A nanobody against the toxin HigB-1, substitution by substitution

The starting design was a 115-residue nanobody modelled against HigB-1, the toxin of a bacterial toxin-antitoxin pair. It sat side-on, using its framework as well as its CDR loops. Every structure and binding effect described here was predicted by computation, and none was measured.

Target sequence: MILSFKDKRTEQIREGRATRMDAALQRKAQLKLRYIAVAIDVNDLRSPPGNRLEKLTGDRKGTYSIRVNQQYRSCFRWTPQGAKEVEFTDYH

Starting nanobody: QVQLQESGGGLVQAGGSLRLSCAVSGISISGYSIYWYRQAPGKQRELVAIIYITGNIGYADSAKGRFTISRDNTKNTVYLQMDNLKPEDTAVYYCNASRSDREYWGQGTQVTVSS

This is the structural model for those sequences.
Amino acid sequence: MILSFKDKRTEQIREGRATRMDAALQRKAQLKLRYIAVAIDVNDLRSPPGNRLEKLTGDRKGTYSIRVNQQYRSCFRWTPQGAKEVEFTDYH
Amino acid sequence: QVQLQESGGGLVQAGGSLRLSCAVSGISISGYSIYWYRQAPGKQRELVAIIYITGNIGYADSAKGRFTISRDNTKNTVYLQMDNLKPEDTAVYYCNASRSDREYWGQGTQVTVSS
């Protein structure tokens, strides 16, 4: 379950609303958000293997990411109730 | 060699039911998370349901309350029970077996829901 988004663009991607993004990238990003929304345990996101689930360290304790493509990831904070502050973002 | 074979698709009236099967050979499904996806013509493949390696089950919003995923490890088979079908459920349905380092796809089975 996704409990909150960090920005409006990520929410628009999840809802399937038109954005200024490349259409193929947006569709892939939407799929990755669906994985986050359906997950019950954060470790469920280790599959499929393309997710490349990563736990972030340091200032971002409790934050995870999954890969959208070589340039972009979706980041989120995991709680027992679901994902918070979900963000589609540049991995740069 | 690993094979995933979907079956149980077909033509059904709106409000009807179908049960899809994914028969797996070459691996044990108990070691994998199993996904059902669907793809309608001209659309991207979308997630429908998951049974995770942990036994946890997840559904996409479009499937909740109407579809039920289950598995039978002794038959090495996964099922998708689809009830109260709607024309927008018309698609090719694919099963997928995944874990952290590998995944396998079936060839798909057509589901057509007429109004």

Residues are numbered sequentially along each chain, without an antibody numbering scheme. Both chains have a Y35. The nanobody's, in CDR1, lay against the target's Y35, S47 and P48, and hydrogen bonded to S47, including its backbone. From the framework, Y37 hydrogen bonded to the target's Y35, L47 rested on its Y35 and V38, and Q44 leaned on its R27, while E46 and D61 formed salt bridges with its R34 and R14. In CDR2, I50, Y52 and N56 met the target's V38, D44 and I40, respectively. In CDR3, S98 and E103 lay against the target's P48 and P49.

Each variant was made from, and compared with, the best design so far, here called the template. All substitutions were in the nanobody.

The first variant, N56Y/S100I, was disfavored by the calculation. In the template, N56 in CDR2 had rested on the target's I40, and S100 in CDR3 had grazed its R46 and P49. Both substitutions put a larger, more hydrophobic side chain in place of a small polar one, and the variant could not be placed on the target with confidence. Crowding was a possible cause, but neither change could be blamed individually.

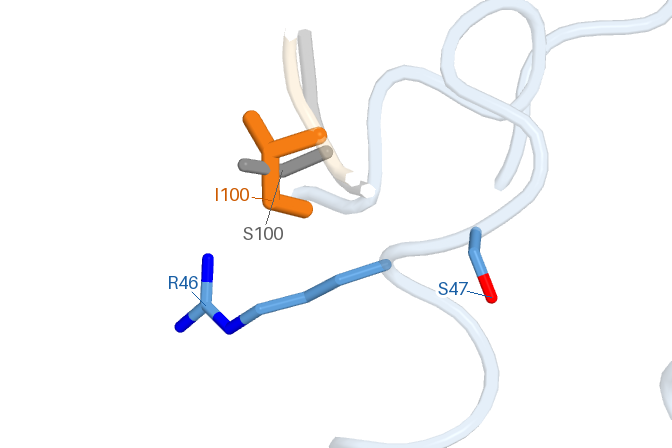
S100I near target R46 and S47, overlaid on the template's pose, with the old side chain gray, the new one orange and target residues blue. In every panel, a dashed line is a polar contact in that particular model; the text goes by what most predictions agree on, which may be fewer bonds.

The calculation favored R99D, which became the template. The arginine, in CDR3, had only brushed the target's S47 and P49, and the aspartate made similarly light contact along the whole stretch from R46 to P49. No salt bridge appeared. Still, removing a long, positively charged side chain from the neighborhood of the target's R46 may have eased repulsion or let the loop settle more comfortably.

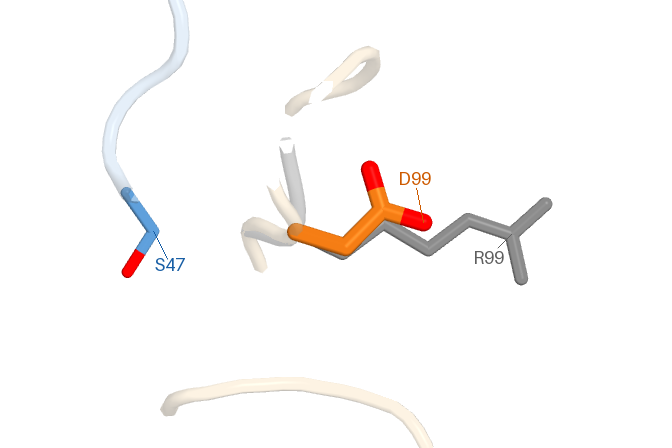
R99D beside target S47.

Y52F, in CDR2, was disfavored. The tyrosine had lain against the target's D44, and the phenylalanine kept that contact while also reaching the target's V38 and A39, so wider hydrophobic contact brought no predicted benefit. The two side chains differ only by a hydroxyl. I inferred that a polar tip suited the surroundings of an aspartate better than a bare ring, although no hydrogen bond from it had been seen.

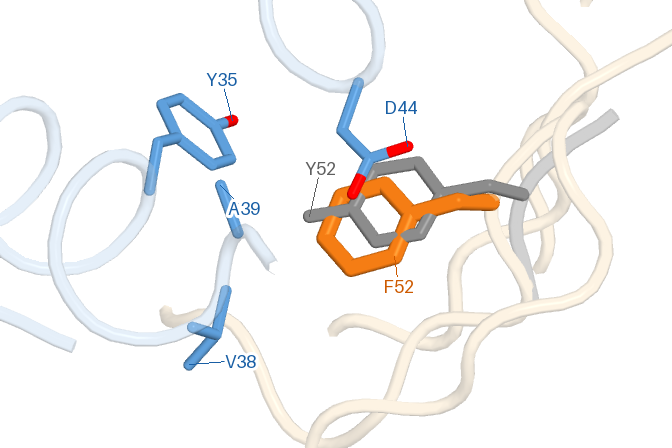
Y52F with target Y35, V38, A39 and D44.

With I57V/E103D, the calculation strongly disfavored the variant. I57 in CDR2 had made only glancing contact with the target's I40, whereas E103 in CDR3 had rested against its P49. Each substitution kept the character of the side chain and removed one carbon, yet no reliable pose emerged. The shorter aspartate may have fallen short of the proline, but its effect could not be separated from that of the valine.

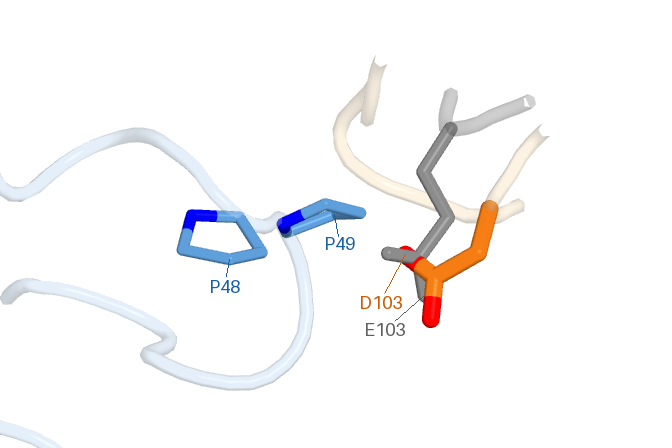
E103D near target P48 and P49, overlaid on the template's pose.

R102Y was also strongly disfavored. This CDR3 arginine had just skimmed the target's P49, and with tyrosine in its place the nanobody's position became uncertain. Aromatic rings often stack well on proline, but there was no sign of that here. So slight a contact did not explain so large a loss, and the arginine may have mattered through its charge or its influence on the loop's shape.

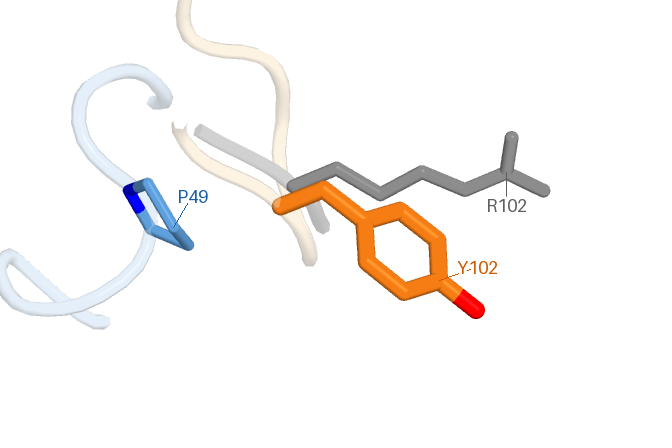
R102Y near target P49, overlaid on the template's pose.

In CDR1, S33N was disfavored by the calculation. The template's serine had hydrogen bonded to the target's S47, and the asparagine variant gave no dependable pose. An amide can both donate and accept hydrogen bonds, but it is bulkier than a hydroxyl and carries its polar atoms farther from the backbone. The site probably needed the serine's short reach as well as its polarity.

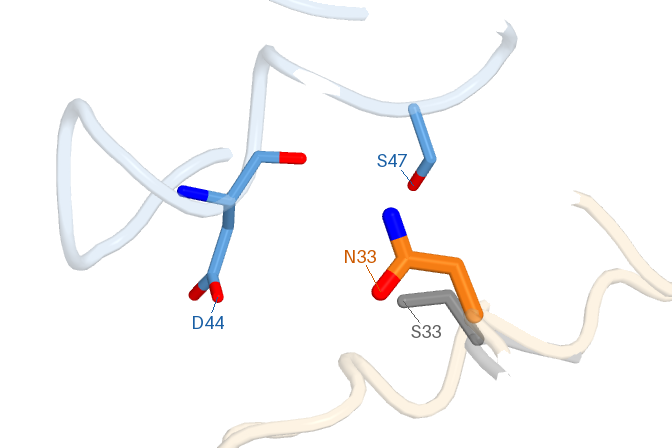
S33N near target D44 and S47, overlaid on the template's pose.

The pair S33N/Y52R was strongly disfavored. It replaced both the serine bonded to the target's S47 and the ring lying on its D44, and the complex could not be modelled with confidence. Since S33N alone had cost less against the same template, the arginine probably added to the damage. A positive charge beside an aspartate looks attractive on paper, but a flexible chain may have been a poor substitute for tyrosine's flat surface.

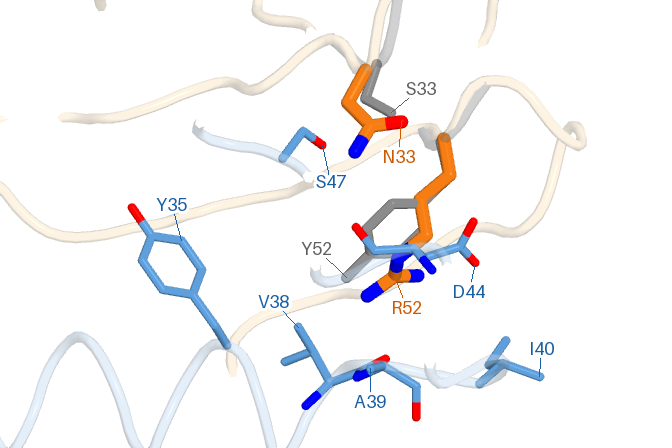
S33N/Y52R among target Y35, V38, A39, I40, D44 and S47, overlaid on the template's pose.

The calculation strongly disfavored Y35H. The nanobody's tyrosine had done double duty, fitting against the target's Y35, S47 and P48 while hydrogen bonding to S47. With histidine there, no arrangement of the two proteins was convincing. Histidine is aromatic and polar too, but its smaller ring presumably could neither fill the same space nor reach as far as the tyrosine hydroxyl.

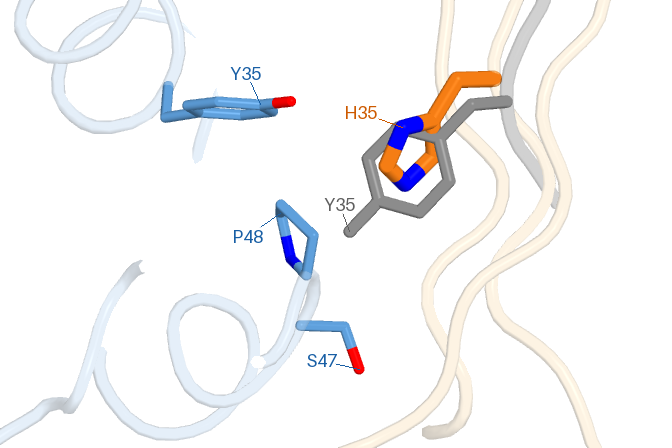
Y35H with target Y35, S47 and P48.

T54S/D101E was strongly favored by the calculation and was carried forward alongside D99. At position 54 in CDR2, serine kept the hydrogen bond that threonine had made to the target's D44. At position 101 in CDR3, glutamate touched the target's P49 as lightly as aspartate had. These unchanged contacts did not account for the gain. Losing a methyl might have relaxed the fit beside D44, or the longer acid might have suited CDR3, but neither substitution was tested alone.

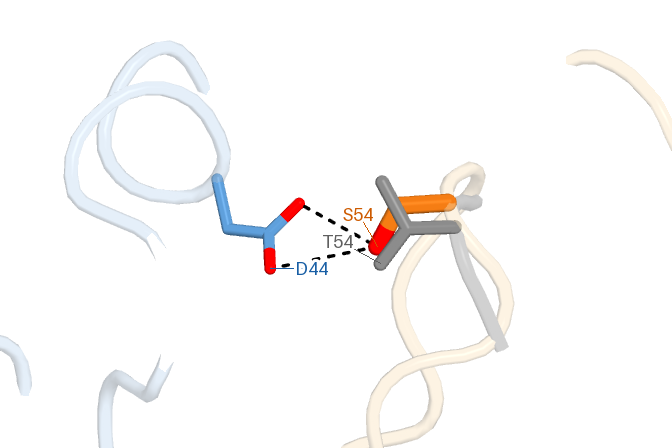
T54S beside target D44.

On this new template, S98L was strongly disfavored. The serine, in CDR3, had sat directly against the target's P48, and the leucine variant had no trustworthy pose. Although proline offers a nonpolar surface that leucine might be expected to suit, the likeliest reading was that the loop already lay too close to admit a larger side chain.

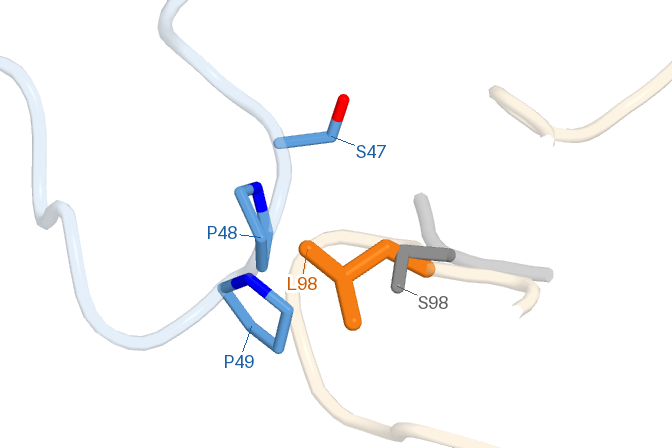
S98L near target S47, P48 and P49, overlaid on the template's pose.

For N56R/D99W, the calculation again strongly disfavored the change. By this stage the nanobody's N56 both rested on the target's I40 and hydrogen bonded to its D44, while D99 lightly followed the target's R46 to P49 stretch. Much larger side chains at both sites left the docking unresolved. Either could have been too bulky, and their contributions could not be told apart.

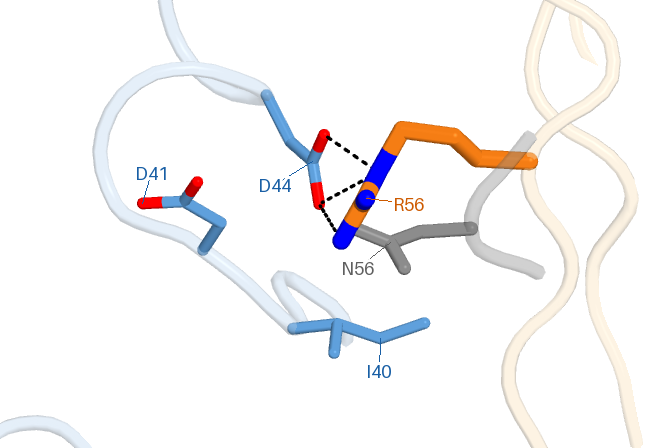
N56R with target I40, D41 and D44.

R102D, a charge reversal in CDR3, was strongly disfavored. The variant still had a defined pose, in which the aspartate grazed the target's P49 just as the arginine had, so the contacts offered no explanation. Both tyrosine and aspartate had now fared badly here, and both removed a positive charge. That charge may have helped organize a loop that also carried the acidic D99, E101 and E103.

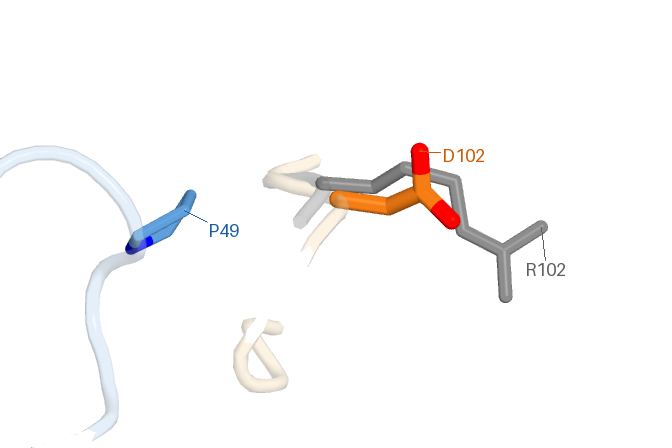
R102D beside target P49.

The single substitution N56K was strongly disfavored as well. It gave up the asparagine's contact with the target's I40 and its hydrogen bond to D44, and the nanobody no longer took up a clear position. Lysine might have paired with the target's nearby D41 or D44, but no such benefit emerged. Together with the earlier variants carrying tyrosine or arginine here, this suggested that a compact polar side chain fitted better than a long one of complementary charge.

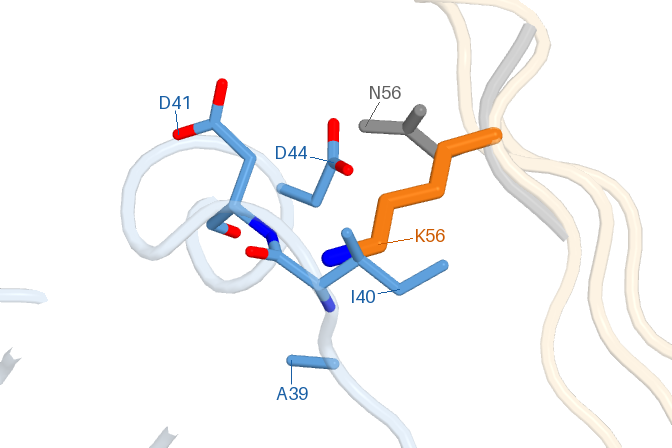
N56K near target A39, I40, D41 and D44, overlaid on the template's pose.

The calculation strongly disfavored Y52V/S98Y. One substitution shrank the ring lying on the target's D44 to a short branched side chain, and the other put a ring where serine had met the target's P48. No credible pose was found. A gap at the first site and crowding at the second would both agree with earlier variants, though this pair could not show which mattered more.

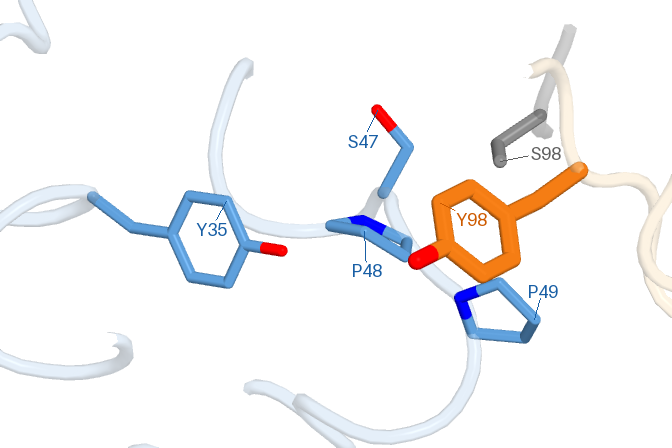
S98Y near target Y35, S47, P48 and P49, overlaid on the template's pose.

S30T/D99T was favored, and both threonines passed into the template. Position 30 in CDR1 had no persistent contact with the target before or after, and T99 brushed the same R46 to P49 stretch as the aspartate had. The difference appeared next door, where the nanobody's S100 now rested against the target's R46. That suggested a small adjustment of CDR3, though the gain could not be assigned to either substitution. It also indicated that position 99 did not require a negative charge.

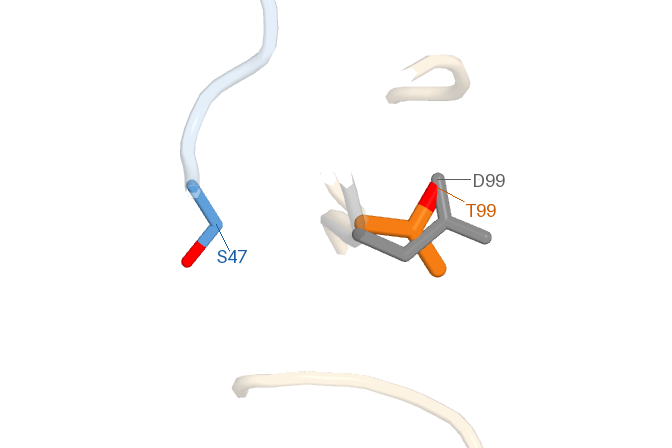
D99T beside target S47.

T99V was strongly disfavored by the calculation. Valine is nearly the same shape as threonine, with a methyl in place of the hydroxyl, yet it kept no steady contact with the target's R46 to P49 stretch. The nanobody's S98 also came away from the target's P48, its S100 left the target's R46, and its Y35 lost a hydrogen bond to the target's S47. New contact between the nanobody's I50 and the target's Y35 did not compensate. A small polar group at position 99 thus seemed to help hold CDR3 and its neighbors in place.

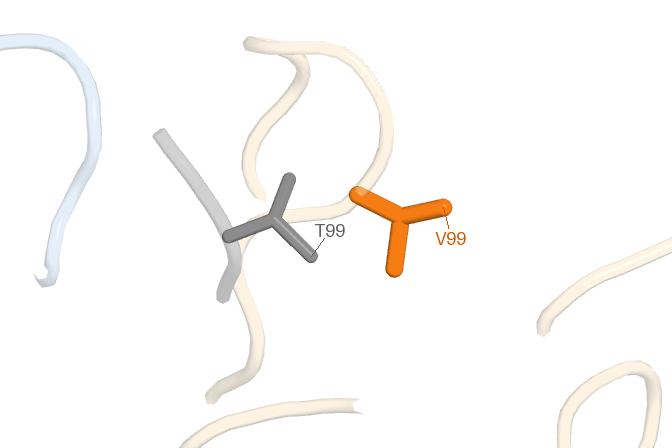
T99V, with the template laid onto the variant's pose and no target residue close enough to be drawn.

The best design overall was therefore the one with S30T/T54S/R99T/D101E relative to the start. The calculation strongly favored it over the starting nanobody, and its interface was predicted with confidence.

Final nanobody: QVQLQESGGGLVQAGGSLRLSCAVSGISITGYSIYWYRQAPGKQRELVAIIYISGNIGYADSAKGRFTISRDNTKNTVYLQMDNLKPEDTAVYYCNASTSEREYWGQGTQVTVSS

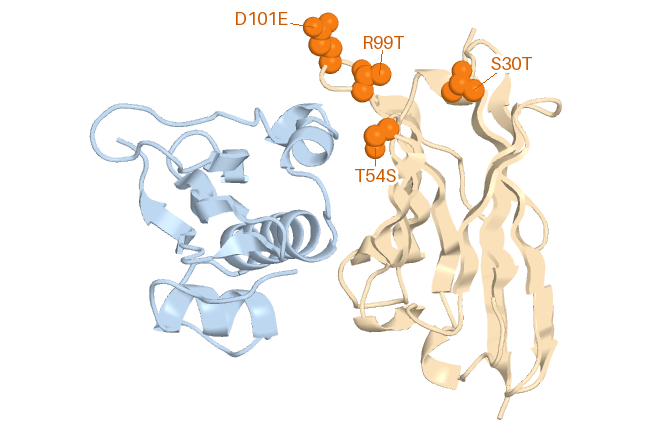
The whole final complex, with the target pale blue, the nanobody pale orange and the side chains that differ from the start as orange spheres.

For this target, the predictions favored a binder that kept its tyrosines and met the surrounding surface with small polar side chains. Around the target's S47 and P48, that meant the nanobody's Y35 for packing and hydrogen bonding, with serines at 33 and 98. Around the target's I40 and D44, it meant Y52, a hydroxyl at 54 and the compact amide of N56. Along the target's R46 to P49 stretch, the preferred CDR3 had a small polar residue at 99 and arginine at 102, with S100 and E103 making contact, although those two were only changed in pairs. The nanobody's framework residues Y37, Q44, E46, L47 and D61 covered the target's helices, including the salt bridges to R34 and R14, but were never varied.

The predictions argued against adding bulk at nanobody positions 33, 56 and 98, trimming the tyrosine at 35 or 52, making position 99 hydrophobic, or replacing R102 despite its slight contact. Lysine or arginine placed near the target's D44 brought no predicted gain in binding.